# A nanobody against the Glomeromycetes protein 3799_t:CDS:1

The target, possibly one domain of the full protein: MNDQISDSNSKPFPVTTRQSARVINGDHTEVLVLGFIDKILVIISQYGSIGSLIYATLEKSPAPLALSPTTASTPLLGIYPTLYQLYVNEIAQLIRNENQGEQRGVVVGLALKERAENEGTLGNTEVFENAMEMIKECKVW

The starting nanobody: EVQLVESGGGLVQAGESLRLSCAASGSIFSYHIAGWYRQPPGKQREGVAAIYSVGIPEYAESVKGRFAISKANAKNTVYLQMNSLRPEDTAVYYCKVSYLFESYWGQGTQVTVSS

In silico complex, binder last:
């Protein structure tokens, strides 16, 4: 009776998947994190699609040499504005800080609504802070 | 651990300026976002300005062009320069710093703008 011993061995899908969803300032926001053998995929979307894709390496210890953390990254698809660079850097730093032995590269998918600034809100800041919390809830590393 | 101390609030007349300071103990240079929020009398707390670790600021539309957020890395301090103050800017102003996956709030400082 060994068919209950290894749930991961009996699954047809070889990928750990975590997801979370919130409404942030009226916008439905989804986070999906997939743990492949050689990559971690982190998707943050407000459009129900992937949008831009950026590859980031988890290089050892750039923090001791810099005032702000930086990450080597390569845009694979779509646009890569400065706000998206912030997401990629912070996600890579989060993973590195929580698991320094993590060897997988990270692919970040970003599809964020362009915000006309709303009165009384820091719209980009609120999305960023909520997204980082959601990614923390979905860690696969 | 981060401890935040705001200062610089007070009573001023419309059109005058104030500069708020938020001094952080510990690693403000490793924060991801630092910002200022305010709670007007009888209203919910609202965002005013934020500055990302890479130096990019974001402002609420109601303060854009009048307020400027900045940081002084050598002093572990975030500033909010508030120019051309209006009575509707009257509020308790709070500093917030996000570090990794934790957020820290200051105690708040009162800003009162009389007509």
């Amino acid at each position: 009776m060994n068919d209950q011993i290894s749930d991961s061995n009996s699954k047809p899908f070889p990928v750990t998947t975590r997801q979370s969803a919130r409404v942030i300032n009226g916008d439905h926001t989804e986070v999906l994190v997939l743990g492949f053998i050689d990559k971690i995929l982190v998707i943050i979307s407000q459009y129900g699609s992937i949008g831009s894709l950026i590859y980031a390496t988890l290089e050892k210890s750039p923090a001791p040499l810099a005032l702000s953390p930086t990450t080597a990254s390569t845009p694979l698809l779509g646009i890569y504005p400065t706000l998206y660079q912030l997401y990629v850097n912070e996600i890579a730093q989060l993973i590195r800080n929580e698991n320094q032995g993590e060897q997988r590269g990270v692919v970040v998918g970003l599809a964020l609504k362009e915000r006309a600034e709303n009165e009384g809100t820091l719209g980009n800041t609120e999305v960023f802070e909520n997204a980082m919390e959601m990614i923390k809830e979905c860690k696969v590393w | 651990e981060v401890q935040l101390v705001e200062s610089g609030g007070g009573l001023v007349q419309a059109g005058e300026s104030l500069r708020l300071s938020c001094a952080a103990s510990g690693s403000i240079f490793s924060y991801h976002i630092a910002g200022w929020y305010r709670q007007p009398p009888g209203k919910q707390r609202e965002g005013v300005a934020a500055i990302y670790s890479v130096g990019i600021p974001e402002y609420a539309e109601s303060v854009k062009g009048r307020f400027a957020i900045s940081k002084a890395n050598a002093k572990n301090t975030v500033y909010l320069q508030m120019n051309s103050l209006r009575p509707e800017d009257t509020a308790v102003y709070y500093c917030k710093v996000s570090y990794l996956f934790e957020s820290y709030w200051g105690q708040g400082t009162q800003v009162t703008v009389s007509s």

The site comprises two helical stretches of the target, Thr82 to Asn97 and Gly123 to Lys136, plus loop residues Ala66, Leu67 and Glu117 to Leu122. Leucines and Phe128 offer nonpolar surface, while Glu90, Glu129 and Lys136 supply charge. Numbering is sequential along each chain, with no antibody scheme.

Every structure here is computed, and every verdict on binding is a prediction from that model, not a measurement. Each step edits the baseline, the best design so far. Edited positions always belong to the nanobody, and its binding loops are called CDR1, CDR2 and CDR3.

## The CDR loops around Glu90 and Glu129

We begin with Ser53Pro + Lys96His. Ser53 in CDR2 grazes target Ser68, Leu86 and Glu90, while Lys96 in CDR3 forms a salt bridge with Glu129. Is predicted binding up, down or flat? Far down, and the model finds no reliable pose. Mostly uncharged histidine probably cannot replace that bridge, though proline may also distort CDR2.

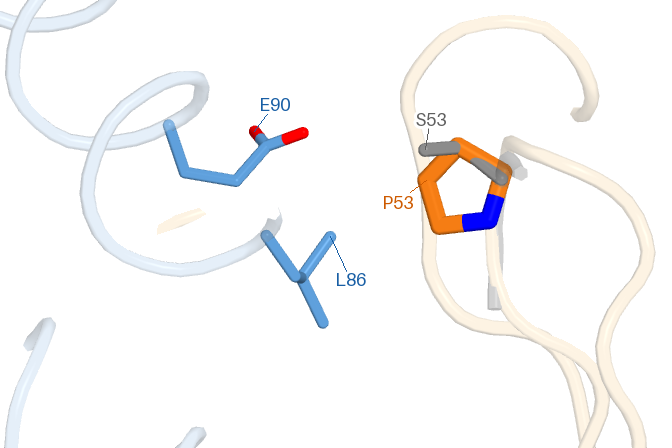
Ser53Pro, overlaid on the earlier pose near Leu86 and Glu90, with the old side chain gray, the new one orange and target residues blue, as in all close-ups. In every panel, a dashed line is a polar contact in that particular model; a bond that most other predictions lack is treated as absent in the text.

Ser98 in CDR3 hydrogen-bonds to target Glu129. Does Ser98Asp lower predicted binding? Yes, sharply. No convincing complex forms, plausibly because a hydrogen-bond donor has become a negative charge facing another.

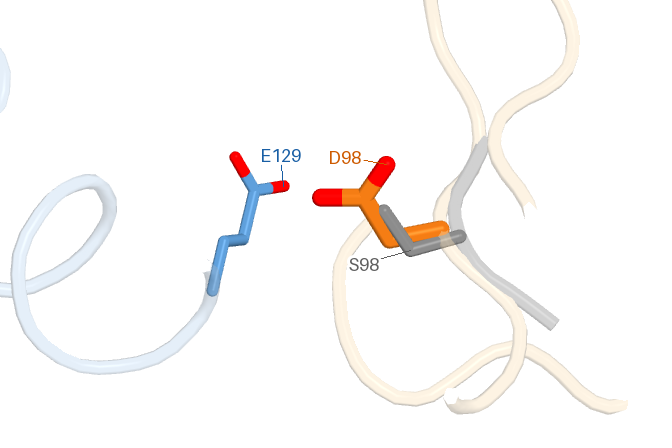
Ser98Asp, overlaid on the earlier pose beside Glu129.

Consider Tyr52Val + Phe101Arg. Tyr52 in CDR2 rests on target Leu86 and hydrogen-bonds to Thr125, while Phe101 in CDR3 lies against Leu94 and Lys136. Is modelled binding enhanced? No, greatly diminished, with no dependable pose. Two aromatic rings disappear and a positive charge arrives near Lys136, so either edit could be responsible.

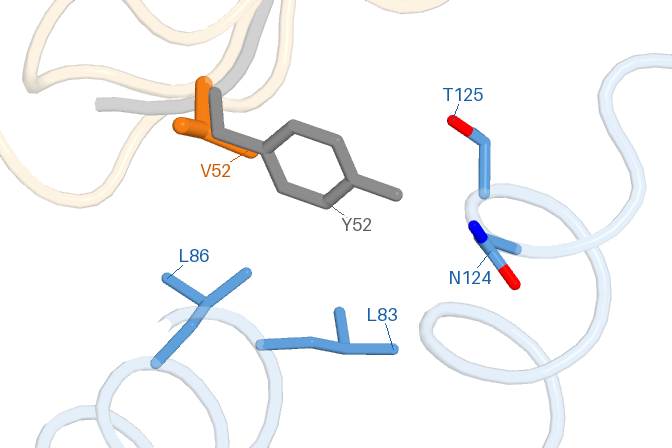
Tyr52Val, overlaid on the earlier pose among Leu83, Leu86, Asn124 and Thr125.

Now take Ile33Trp + Ser98Arg. Ile33 in CDR1 touches target Thr125, Phe128 and Glu129, and Ser98 bonds to Glu129. Up, down or flat? The prediction is about flat, so the baseline stays. Arg98 makes a salt bridge with Glu90, and the nanobody's Ser103 bonds to Glu129. But Trp33 misses Phe128, and CDR2 loses hydrogen bonds to Thr125. Gains and losses seem to cancel.

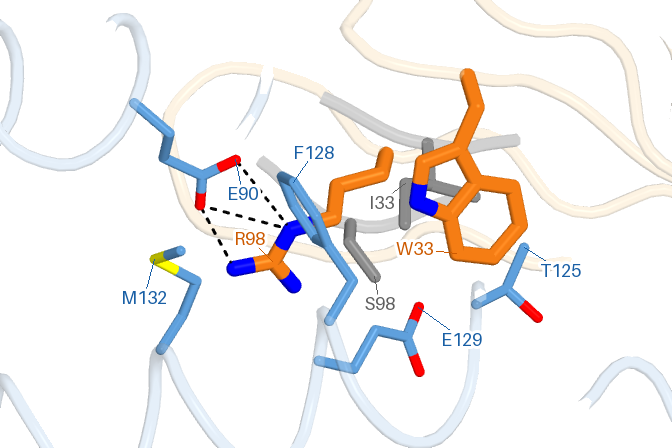
Ile33Trp + Ser98Arg with Glu90, Thr125, Phe128, Glu129 and Met132.

## CDR1 and CDR2 around Thr125

In His32Tyr + Glu58Asp, the CDR1 histidine being replaced bonds to target Glu90 and touches Phe128. The CDR2 glutamate lies against Leu122 and hydrogen-bonds along Gly123 to Thr125. Does predicted binding go down? Yes, and the pose becomes uncertain. Aspartate, one carbon shorter, may fall short of that network, but the pair cannot assign blame.

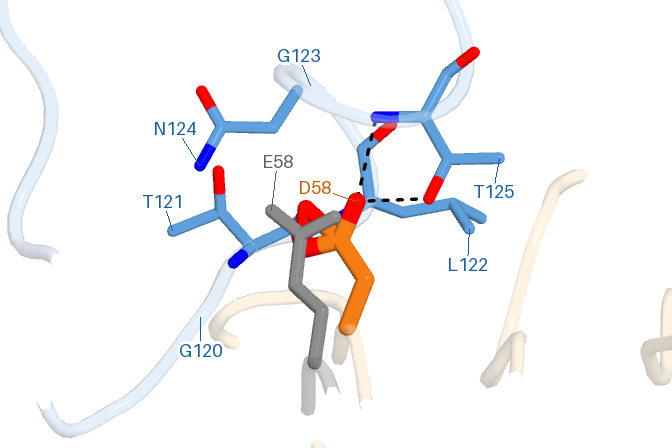
Glu58Asp beside the target stretch from Gly120 to Thr125.

What about Ile33Trp alone, replacing the isoleucine against target Thr125, Phe128 and Glu129? Is expected binding enhanced? No, diminished, without a trustworthy pose. Tryptophan is probably too bulky here, which suggests that Arg98 was compensating earlier.

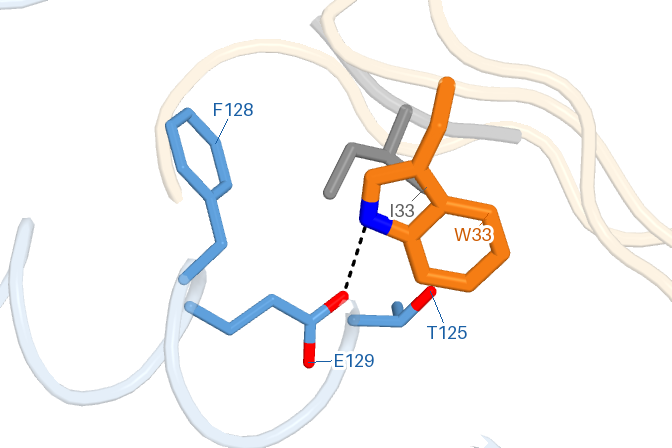
Ile33Trp with Thr125, Phe128 and Glu129.

Tyr52Phe removes only the hydroxyl from a residue that touches target Leu86 and bonds to both the side chain and backbone of Thr125. Is computed binding up, down or flat? Far up, and this becomes the baseline. Phe52 loses those bonds but nestles among Leu83, Leu86, Asn124, Thr125 and Phe128, and the nanobody's Glu58 adds a bond to Asn124. This largely nonpolar pocket apparently values a snug ring above a polar tip.

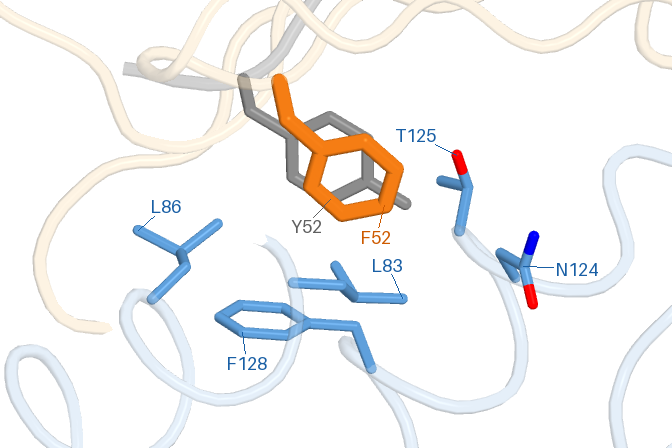
Tyr52Phe among Leu83, Leu86, Asn124, Thr125 and Phe128.

Nearby in CDR2, Ala50 sits against target Thr125. Does Ala50Leu reduce predicted binding? Yes, steeply, and no pose is credible. Where a methyl group already reaches the target, three more carbons probably have nowhere to go.

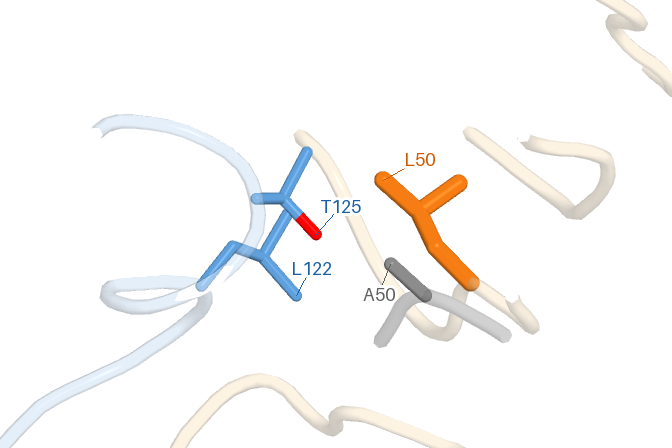
Ala50Leu beside Leu122 and Thr125.

Next comes Ile28Leu + Phe52Asp. Ile28 in CDR1 has no lasting target contact, whereas Phe52 fills the pocket by target Leu83, Leu86 and Phe128. Is modelled binding enhanced? No, heavily diminished, with no settled pose. Burying a charge among nonpolar residues is the likelier cause, although it is not isolated.

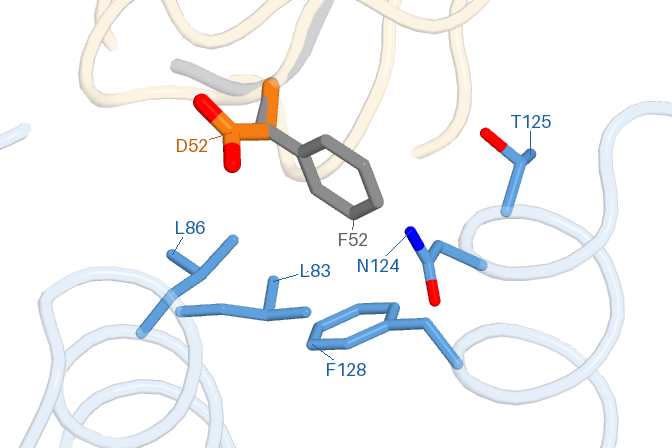
Phe52Asp, overlaid on the earlier pose among Leu83, Leu86, Asn124, Thr125 and Phe128.

Phe52Leu puts a different nonpolar side chain into that same pocket. Up, down or flat? Predicted binding is far down, and the model cannot place the nanobody reliably. Being hydrophobic seems insufficient: the pocket appears to need the ring's size and flat shape.

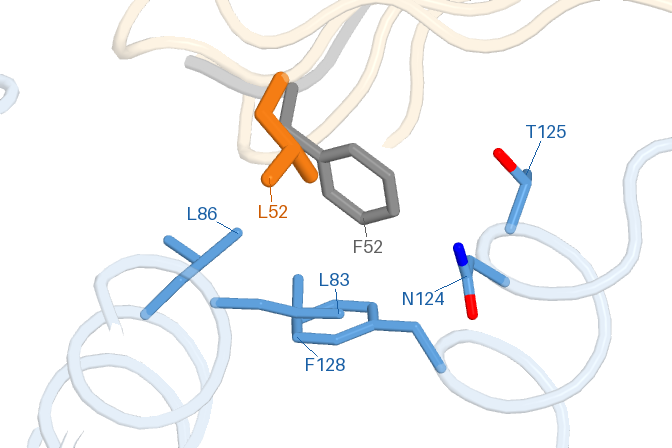
Phe52Leu, overlaid on the earlier pose among Leu83, Leu86, Asn124, Thr125 and Phe128.

Try Ile33Arg + Tyr99Phe. Ile33 meets target Thr125, Phe128 and Glu129, while Tyr99 in CDR3 only brushes Gln93. Does expected binding fall? Yes, a long way, leaving no convincing pose. Arginine might look suited to Glu129, but its long, charged side chain may not fit this spot. The edit at 99 could also contribute.

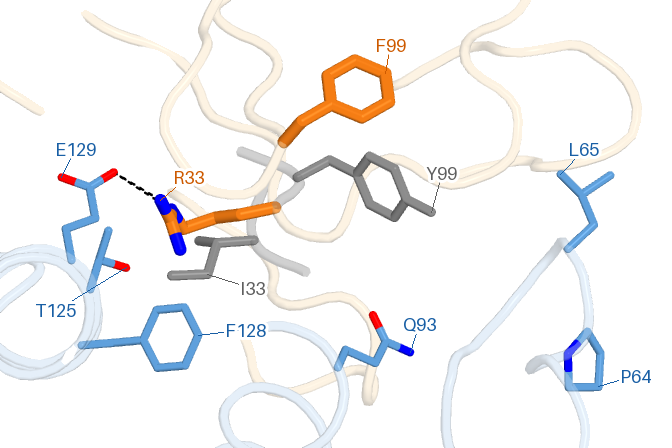
Ile33Arg + Tyr99Phe with Pro64, Leu65, Gln93, Thr125, Phe128 and Glu129.

Ile33Leu keeps the same atoms against target Thr125, Phe128 and Glu129 but moves the branch point. Is predicted binding enhanced? Yes, and we have a new baseline. Leu33 retains Thr125 and Glu129 but gives up Phe128, while the nanobody's Ala50 gains Leu122 and its Phe101 gains Glu90. The benefit may come from how the neighbours settle.

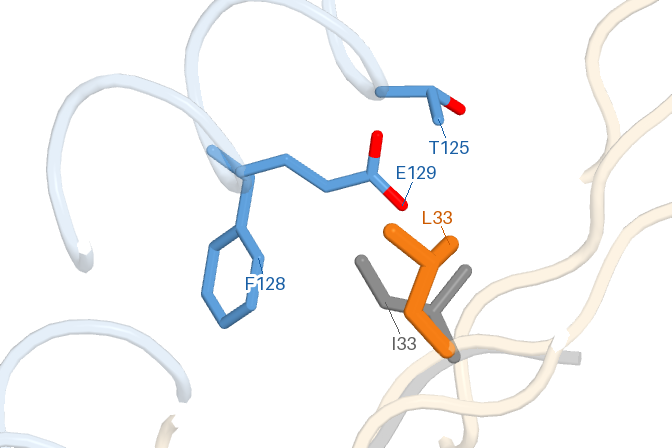
Ile33Leu with Thr125, Phe128 and Glu129.

## CDR3 and its CDR2 neighbours along the helices

Now Ser98Ala + Phe101Tyr. In this baseline Ser98 only skims target Glu129, while Phe101 touches Glu90, Ile91, Leu94, Met132, Ile135 and Lys136. Is computed binding up, down or flat? Down. Ala98 still skims Glu129. Tyr101 keeps Leu94 and Lys136 and reaches Glu98, but loses the rest, along with a backbone hydrogen bond to Lys136. Its hydroxyl may suit this greasy patch poorly, though the alanine is not cleared.

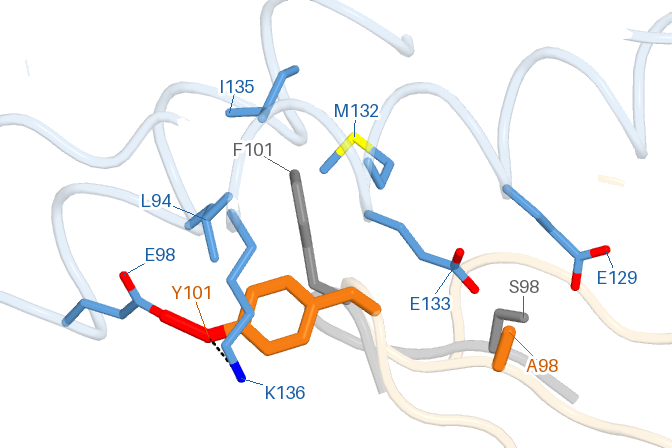
Ser98Ala + Phe101Tyr with Leu94, Glu98, Glu129, Met132, Glu133, Ile135 and Lys136.

Leu100 in CDR3 leans on target Gln93. Does Leu100Phe lower predicted binding? Yes, greatly. The ring adds Leu94 and Asn97, and there are some gains in CDR2, yet the nanobody's His32 loses Leu86, Ala50 loses Leu122 and Phe52 loses Thr125. Extra bulk at the edge may shift the nanobody off its central contacts.

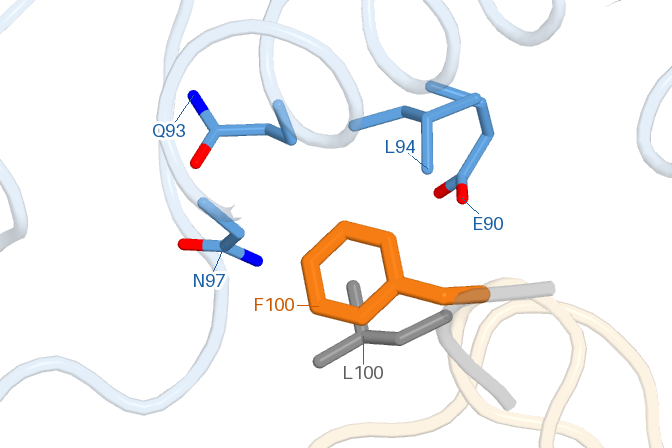
Leu100Phe with Glu90, Gln93, Leu94 and Asn97.

Consider Ala50Val + Ser98Pro. Ala50 now touches target Leu122 and Thr125, and Ser98 lies lightly against Glu129. Is modelled binding enhanced? No, much diminished, with no dependable pose. Valine may crowd position 50 as leucine seemed to, and proline may misshape CDR3.

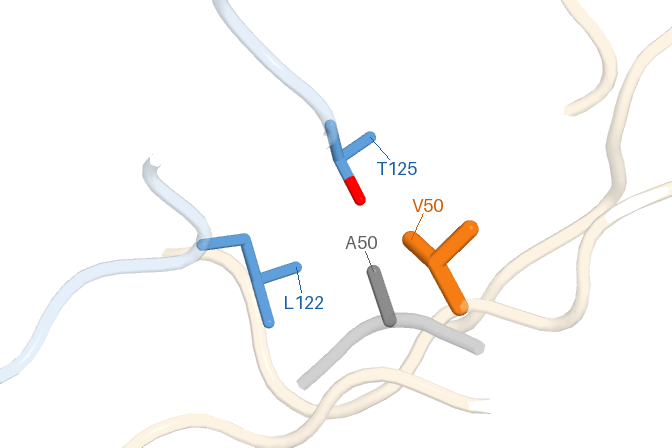
Ala50Val beside Leu122 and Thr125.

Then Pro57Arg + Glu102Gly. Pro57 in CDR2 grazes target Glu117, and Glu102 in CDR3 forms a salt bridge with Lys136. Up, down or flat? Predicted binding is up, and both edits join the baseline. Arg57 still only grazes Glu117, and Gly102 makes no lasting contact. Elsewhere on the nanobody, Ile56 gains Leu83, Leu100 gains Leu94 and a backbone hydrogen bond to Lys136, and Phe101 loses Glu90, Met132 and Lys136. Glycine may let CDR3 resettle, but these contacts do not clearly explain the gain.

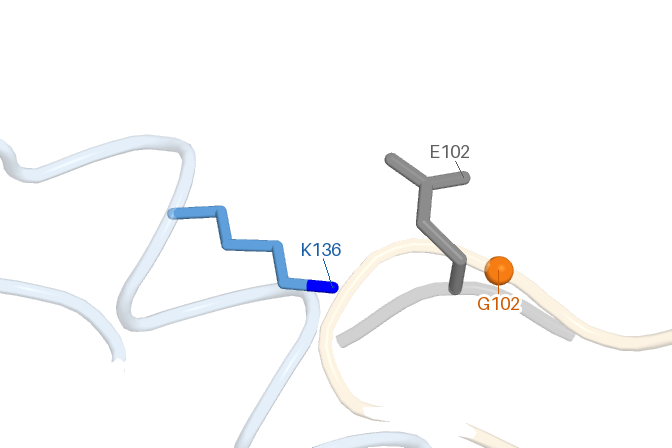
Glu102Gly beside Lys136.

## Polar contacts at Thr125, Glu129 and Glu90

Take Glu58Val + Lys96Gly. Glu58 hydrogen-bonds to the backbone and side chains of target Asn124 and Thr125, and Lys96 pairs with Glu129. Does expected binding drop? Yes, severely, and no reliable pose remains. Neither new side chain can make those polar interactions, and either loss might suffice.

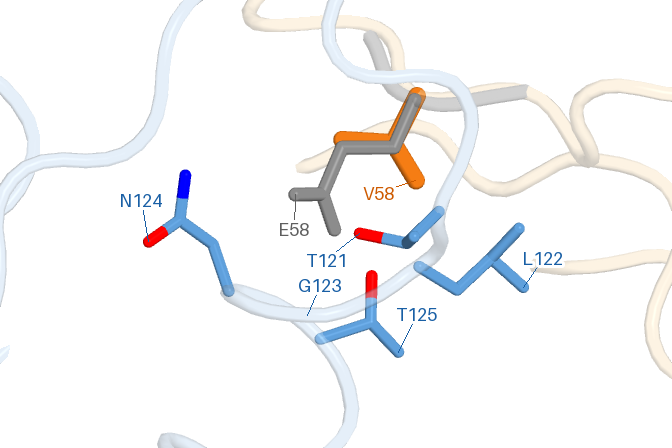
Glu58Val, overlaid on the earlier pose beside Thr121 to Thr125.

Now His32Tyr + Leu100Ile. His32 touches target Leu86 and bonds to Glu90. Leu100 lies along Glu90, Gln93, Leu94 and Asn97, its backbone bonded to Lys136. Is predicted binding enhanced? Yes, and both edits are kept. Ile100 preserves leucine's contacts. Tyr32 drops the hydrogen bond but spans Leu86, Glu90, Phe128 and Met132. That wider coverage may explain the gain, though neither edit stands alone. It also points toward Glu58Asp as the earlier pair's problem, albeit in a different baseline.

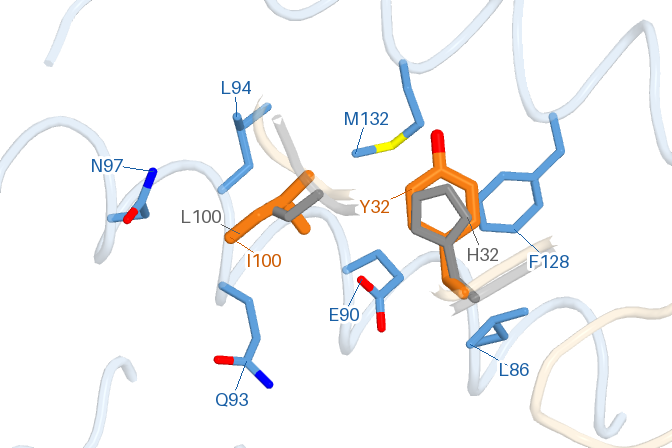
His32Tyr + Leu100Ile with Leu86, Glu90, Gln93, Leu94, Asn97, Phe128 and Met132.

## The whole interface

The best design carries His32Tyr + Ile33Leu + Tyr52Phe + Pro57Arg + Leu100Ile + Glu102Gly. It is predicted to bind far better than the start, with a confidently modelled interface.

Its sequence: EVQLVESGGGLVQAGESLRLSCAASGSIFSYYLAGWYRQPPGKQREGVAAIFSVGIREYAESVKGRFAISKANAKNTVYLQMNSLRPEDTAVYYCKVSYIFGSYWGQGTQVTVSS

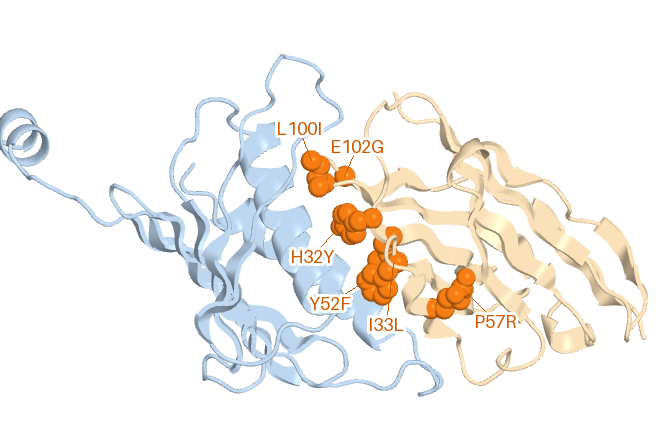
The final complex, with the target pale blue, the nanobody pale orange and side chains that differ from the start as orange spheres.

So what does this target want? Above all, the predictions favor phenylalanine at nanobody position 52, in the pocket by target Leu83, Leu86 and Phe128. Around it they favor alanine at 50 and leucine at 33 against Thr125. The best design also lays tyrosine at 32 across both helices and a medium aliphatic side chain at 100 along Gln93 and Leu94.

They also favor keeping the nanobody's Glu58 bonded to Asn124 and Thr125, and its Lys96 paired with Glu129, although both were changed only in pairs. A neutral serine at 98 suits Glu129 too.

They disfavor added bulk at 33, 50 and 100, an acid at 98, and a hydroxyl or a smaller side chain at 52. Polar bonds need not all be saved: in these models, designs improve while giving some up, as nonpolar side chains find a better fit.